Client: The target is UPF0212 protein ENP88_05795 from Archaeoglobi: MPDYIVAVQVGWIVKKVKSVEDAIRIAIAEAGKKLSPDLSFVRINVGTLDCPKCGSTFKSAFLVSKTALVGLVLEMKVFNAQSKEHAERIAKREIGKRMPNIAIEVLDVKEI

The starting nanobody, numbered sequentially: EVQLVESGGGLVQAGGSLRLSCVASGIGVLLLEMAWYRQPPGNERDWVATINHRGTRYADSVKGRFTVSRDNAKNTLYLQMNSLEPEDTATYYCWDAIRQIWGQGTLVTVSS

Consultant: Every structure and binding outcome here is computed, not measured.

Client: For the first step, does Gly28Arg/Leu30Val/Arg57Val outperform the starting design, our template?

Consultant: No, it is predicted to underperform badly. With no reliable pose, only the old contacts offer clues. Leu30 rests on target Ile5, Ala7 and Lys110, while Arg57 hydrogen-bonds to the backbone of target Cys51, Pro52 and Cys54. Valine is shorter than either, and its side chain cannot hydrogen-bond.

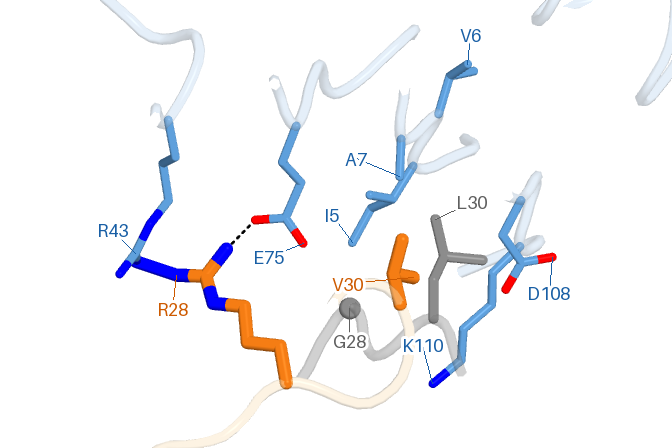
Leu30Val and Gly28Arg, old side chains gray and new orange, with target residues including Ile5, Ala7 and Lys110 in blue. Throughout, dashed lines are the polar contacts of just the one model drawn; the discussion ignores those that don't recur across predictions.

Client: Does Ile98Gly/Arg99Gln bind more tightly or more loosely?

Consultant: Far more loosely, the prediction says, and its placement is uncertain. The swaps remove Ile98's packing on target Asn45 and Arg99's salt bridge to target Glu75, so CDR3 probably loses its footing.

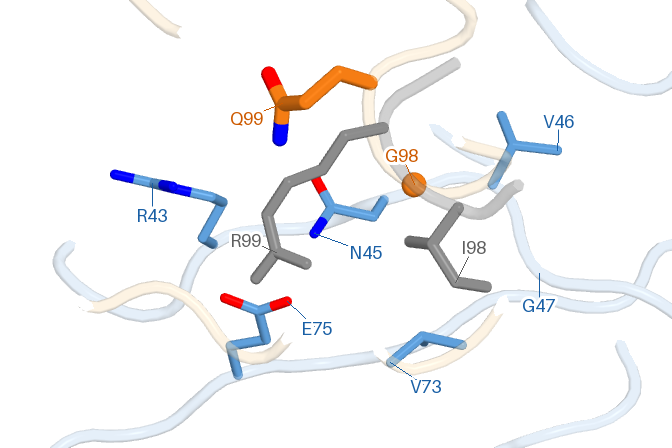
Ile98Gly and Arg99Gln with target Arg43, Asn45 and Glu75.

Client: Would Glu33Asn/Ile98Phe/Arg99Thr outcompete the template?

Consultant: No, it would be expected to lose heavily, and no dependable pose emerges. Both CDR3 contacts change again, along with Glu33, which hydrogen-bonds to target Thr48. The three effects cannot be separated.

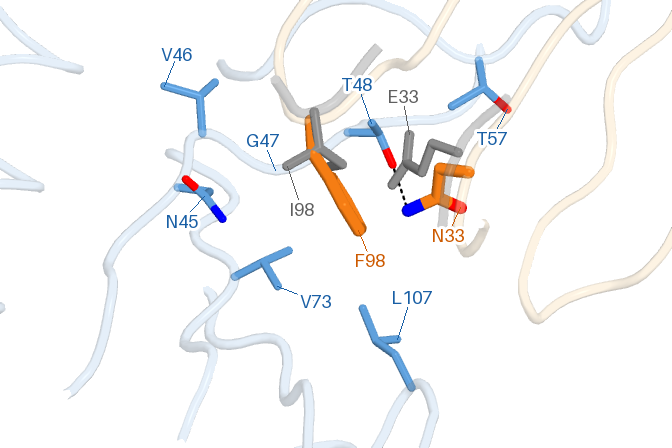
Ile98Phe and Glu33Asn with target Asn45, Gly47 and Thr48.

Client: Evaluate His53Tyr/Arg99Asn: better, worse or equivalent?

Consultant: A worse binder, as modelled. Tyr53 lies against target Leu107, as histidine does. Asn99 turns a like-charge encounter with target Arg43 into a hydrogen bond but gives up target Glu75, possibly the more valuable partner.

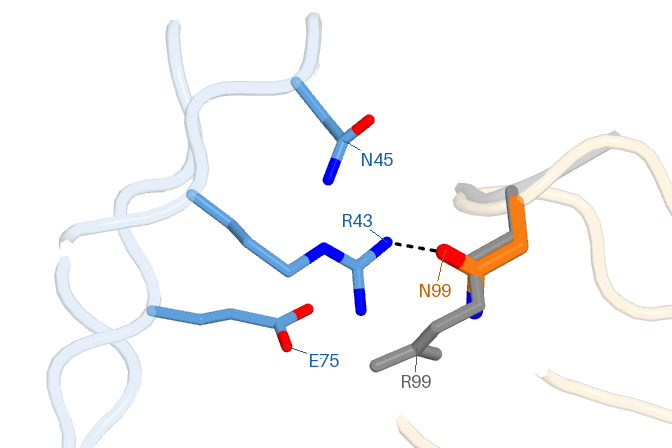
Arg99Asn with target Arg43, Asn45 and Glu75.

Client: Can Leu32Arg/Glu33Ser/Arg57Val out-bind the template?

Consultant: No, it is predicted to fall far short, with no trustworthy pose. Leu32 covers target Ala7, a nonpolar spot that probably suits a charge poorly. The swaps also shorten Glu33 and remove Arg57's hydrogen bonds.

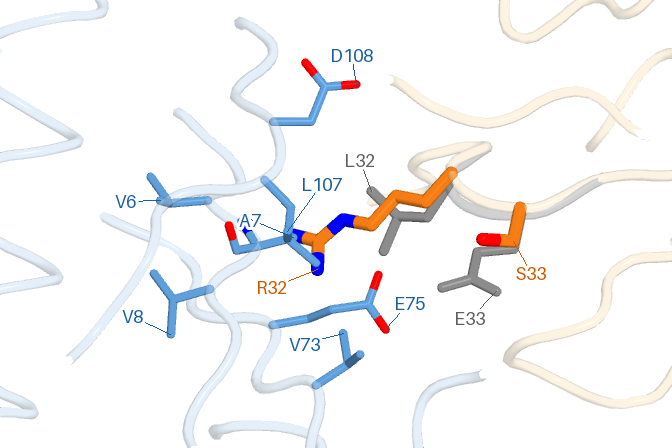
Leu32Arg and Glu33Ser laid onto the template's pose, with target Ala7, Val73 and Leu107.

Client: Is it true that Gly28Ile/Asn52Ser/His53Phe outperforms the template?

Consultant: No, it underperforms in the prediction. Ile28 adds packing on target Ile5 and Ile112, and Phe53 stays on target Leu107. However, Ser52 loses asparagine's hydrogen bond to target Asp50, which may outweigh the gain.

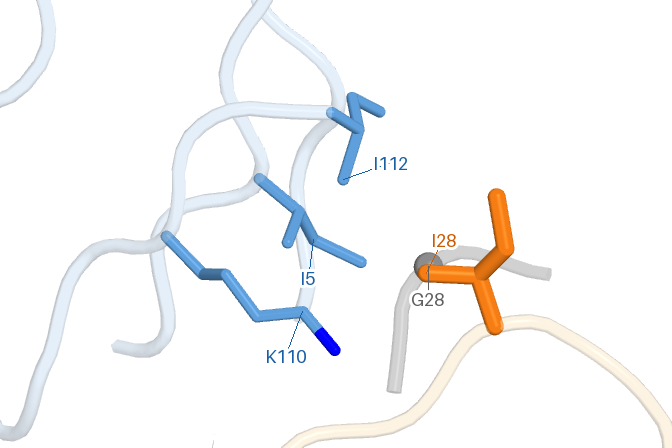
Gly28Ile with target Ile5, Lys110 and Ile112.

Client: Is Val29Thr/Glu33Asp/Arg99Lys tighter or looser?

Consultant: Predicted tighter, so it becomes the template. Thr29 keeps a backbone hydrogen bond to target Lys110, and Asp33 still bonds to target Thr48, despite nearing the negative target Asp50. Lys99 retains the salt bridge to target Glu75 without crowding the positive target Arg43, which plausibly helps.

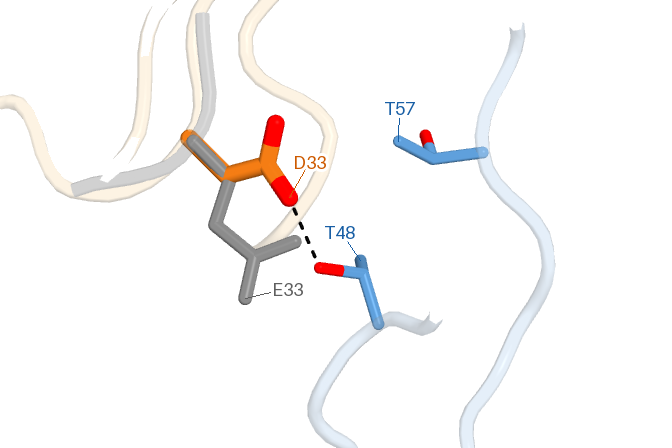
Glu33Asp with target Thr48 and Thr57.

Client: Would Leu30Ile/Arg54Gln/Ile98Tyr outcompete this new template?

Consultant: No, it is expected to lose by a wide margin. Ile30 trades target Ala7 for Asp108 and Val109, and Tyr98 gains a hydrogen bond to target Glu75. But Gln54 holds nothing steadily, whereas arginine hydrogen-bonds to target Thr48 and pairs with target Asp50. That loss is a likely cost.

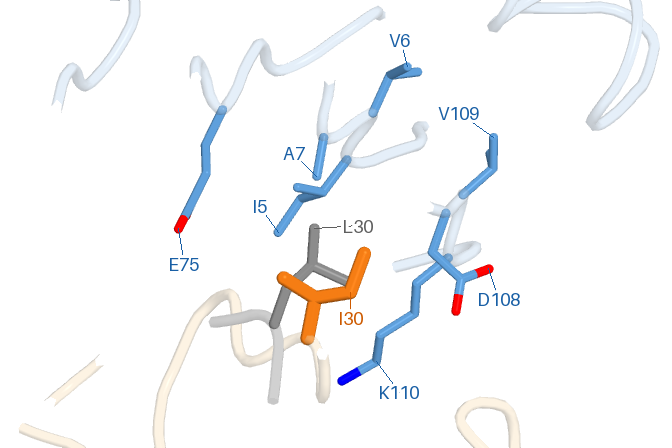
Leu30Ile with target Ile5, Asp108, Val109 and Lys110.

Client: How would you evaluate Leu32Ala/Gln100Asn?

Consultant: A much worse binder by prediction, with its position unresolved. Gln100 only grazes target Lys59, so suspicion falls on Ala32, which may be too small to cover target Ala7 as leucine does.

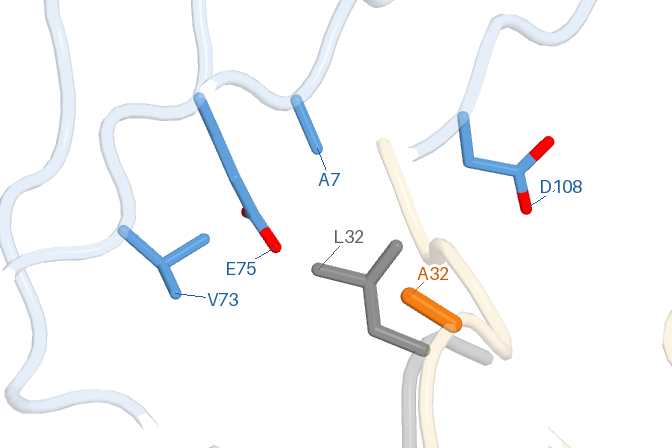
Leu32Ala with target Ala7, Val73 and Glu75.

Client: Can Leu30Ile/Lys99His out-bind the template?

Consultant: Yes, the prediction says it can, and both swaps carry forward. Ile30 leaves target Ala7 but keeps Ile5 and Lys110 and adds Glu75, Asp108 and Val109. His99 replaces the salt bridge to target Glu75 with a hydrogen bond and packing, so a full positive charge seems unnecessary. Ile30's presence here also suggests that the previous step using it suffered from its other swaps.

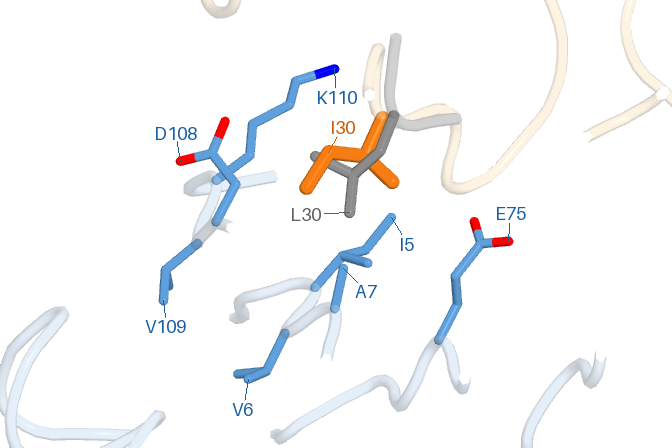
Leu30Ile with target Ile5, Glu75, Asp108 and Lys110.

Client: Does Leu31Phe/Asp33Gly outperform that template?

Consultant: No, its modelled binding is far weaker. Residue 31 only brushes target Asp108 either way. Gly33 loses aspartate's hydrogen bond and packing with target Thr48, and binder Arg54 drops a bond to the same threonine, suggesting that Asp33 helps organize this polar patch.

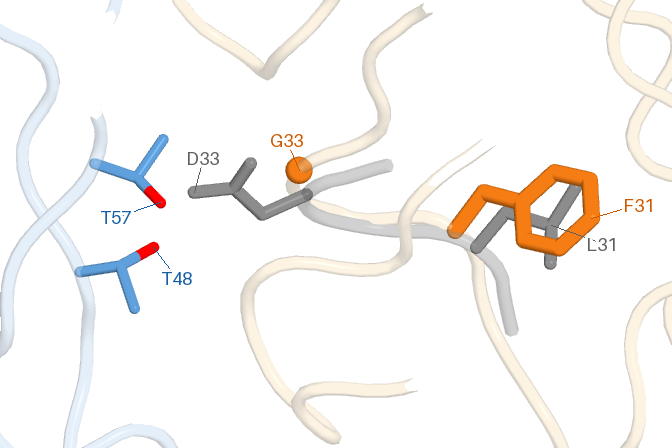
Asp33Gly and Leu31Phe with target Thr48 and Thr57.

Client: Does Thr29Leu/Leu31Ile/Arg54Lys bind more tightly or more loosely?

Consultant: More loosely, as computed. Leu29 keeps the backbone bond to target Lys110, and Ile31 remains peripheral. Lys54 is still positive, yet loses the bonds to target Thr48 and the salt bridge to target Asp50. Arginine's longer reach and multiple hydrogen-bond donors probably matter beyond its charge.

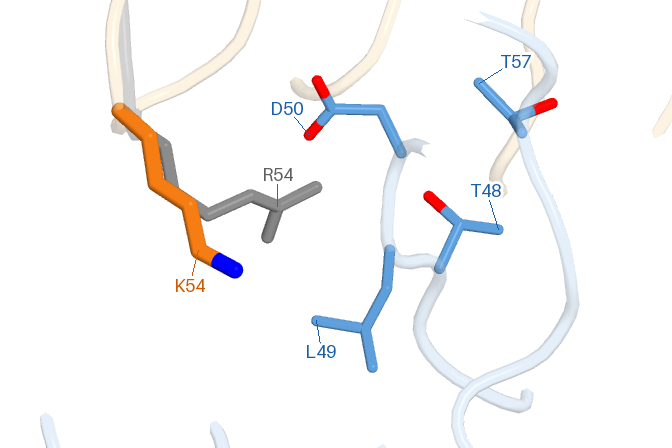
Arg54Lys with target Thr48, Leu49 and Asp50.

Client: Would Gly28Tyr/His53Trp outcompete the template?

Consultant: Yes, it is predicted to, and it takes over as template. Where glycine makes little contact, Tyr28 lies against target Lys77 and Ile112. Trp53 offers target Leu107 a broader ring, and binder Asp33 gains a hydrogen bond to target Thr57. Either ring could contribute by burying more surface.

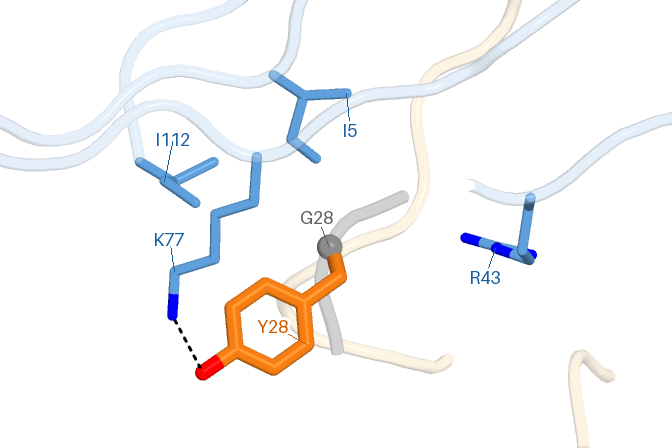
Gly28Tyr with target Ile5, Lys77 and Ile112.

Client: Is Ile30His/Trp53His better, worse or equivalent?

Consultant: Much worse, according to the prediction. His30 hydrogen-bonds to target Asp108 but loses isoleucine's packing on target Glu75 and Val109. His53 still meets target Leu107, with a smaller ring. Both sites may prefer hydrophobic bulk.

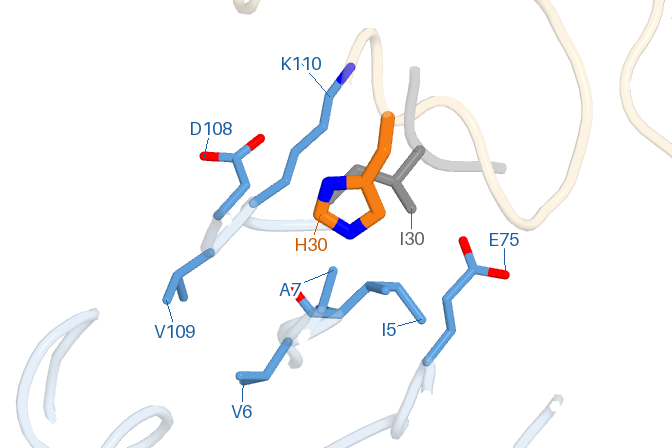
Ile30His with target Ile5, Glu75, Asp108 and Val109.

Client: Can Leu32Val/Arg57Glu out-bind the template?

Consultant: No, it is expected to fall far short, and no convincing pose forms. Arg57 now pairs with target Asp50 and bonds to the backbone of target Gly55 and Ser56. Glutamate would probably repel that aspartate, while Val32 has less reach toward target Ala7 and Glu75.

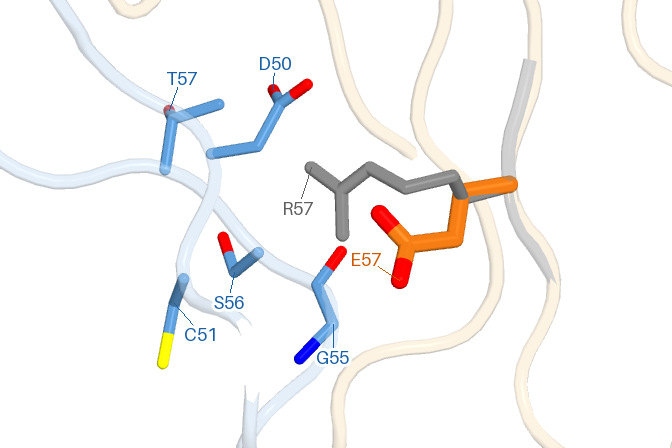
Arg57Glu laid onto the template's pose, with target Asp50, Gly55 and Ser56.

Client: Is it fair to say Leu32Tyr/His99Lys outperforms the template?

Consultant: No, it is predicted to do far worse. Tyr32 keeps target Ala7, adds Val73 and Leu107, and hydrogen-bonds to target Glu75. That glutamate loses its bond to binder residue 99 and its contact with binder Ile30. Since Lys99 pairs with it in an earlier template, the tyrosine may be displacing its neighbors.

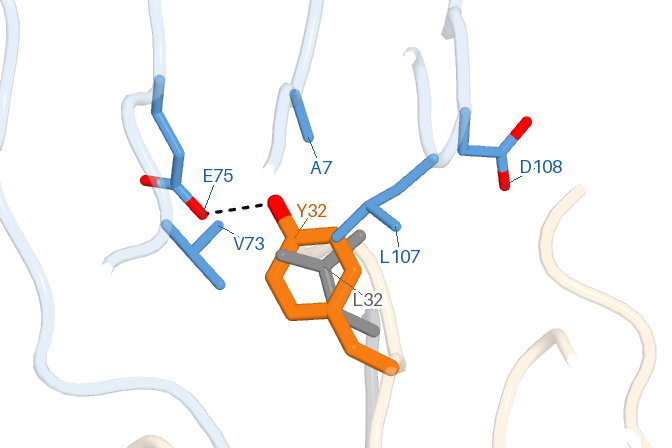
Leu32Tyr with target Ala7, Val73, Glu75 and Leu107.

Client: Is Leu31Val/Arg57Leu tighter or looser?

Consultant: Far looser in the prediction, and the binder shifts. Leu57 merely rests on target Ser56, without arginine's salt bridge or hydrogen bonds. Val31 reaches target Leu107, but binder Leu32 comes away from target Ala7 and Glu75. Losing the arginine anchor may allow that slide.

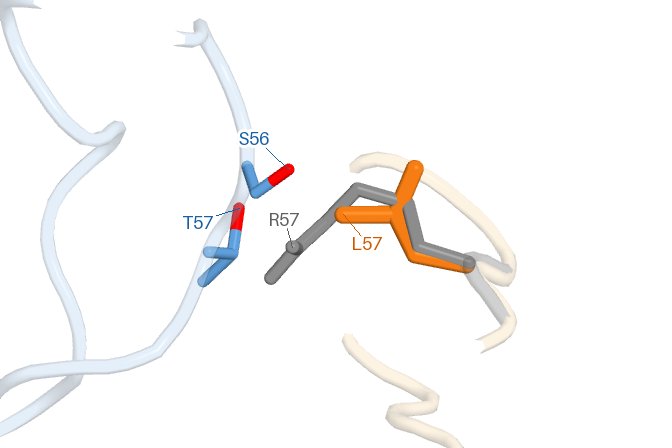
Arg57Leu with target Ser56 and Thr57, the old binder laid onto the new pose.

Client: Which design is best overall?

Consultant: The template carrying Gly28Tyr/Val29Thr/Leu30Ile/Glu33Asp/His53Trp/Arg99His, which has a confidently modelled interface and is predicted to bind far better than the start.

Its sequence: EVQLVESGGGLVQAGGSLRLSCVASGIYTILLDMAWYRQPPGNERDWVATINWRGTRYADSVKGRFTVSRDNAKNTLYLQMNSLEPEDTATYYCWDAIHQIWGQGTLVTVSS

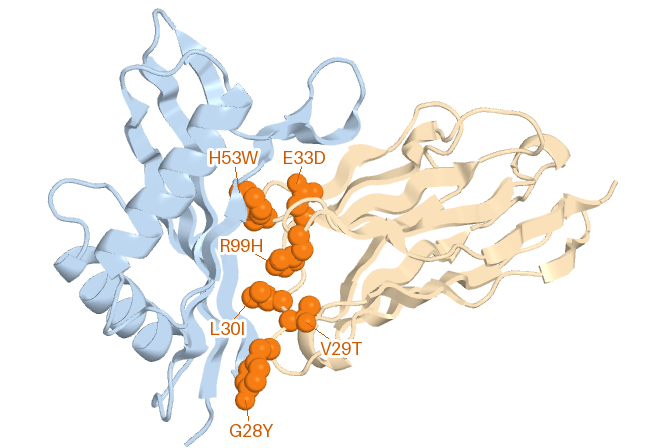
The final complex, target pale blue and binder pale orange, with side chains that differ from the start as orange spheres.

Client: What does this target want from a binder?

Consultant: Every step combines swaps, so individual preferences are inferences. Across the target's strands, the predictions favor hydrophobic cover: binder Tyr28 on target Lys77 and Ile112, Ile30 on target Ile5 and Val109, a medium-sized Leu32 on target Ala7, Trp53 on target Leu107, and Ile98 on target Asn45.

Around target Thr48 and Asp50, they favor a polar network of binder Asp33, Asn52, Arg54 and Arg57. Binder residue 99 should engage target Glu75, as histidine does, without pushing a positive charge toward target Arg43. Binder residue 29 bonds through its backbone and 31 is peripheral, so their side chains probably matter less.

The predictions argue against replacing either arginine, shrinking or enlarging Leu32, stripping residue 33 of its acid, or sacrificing established polar bonds for extra contacts elsewhere.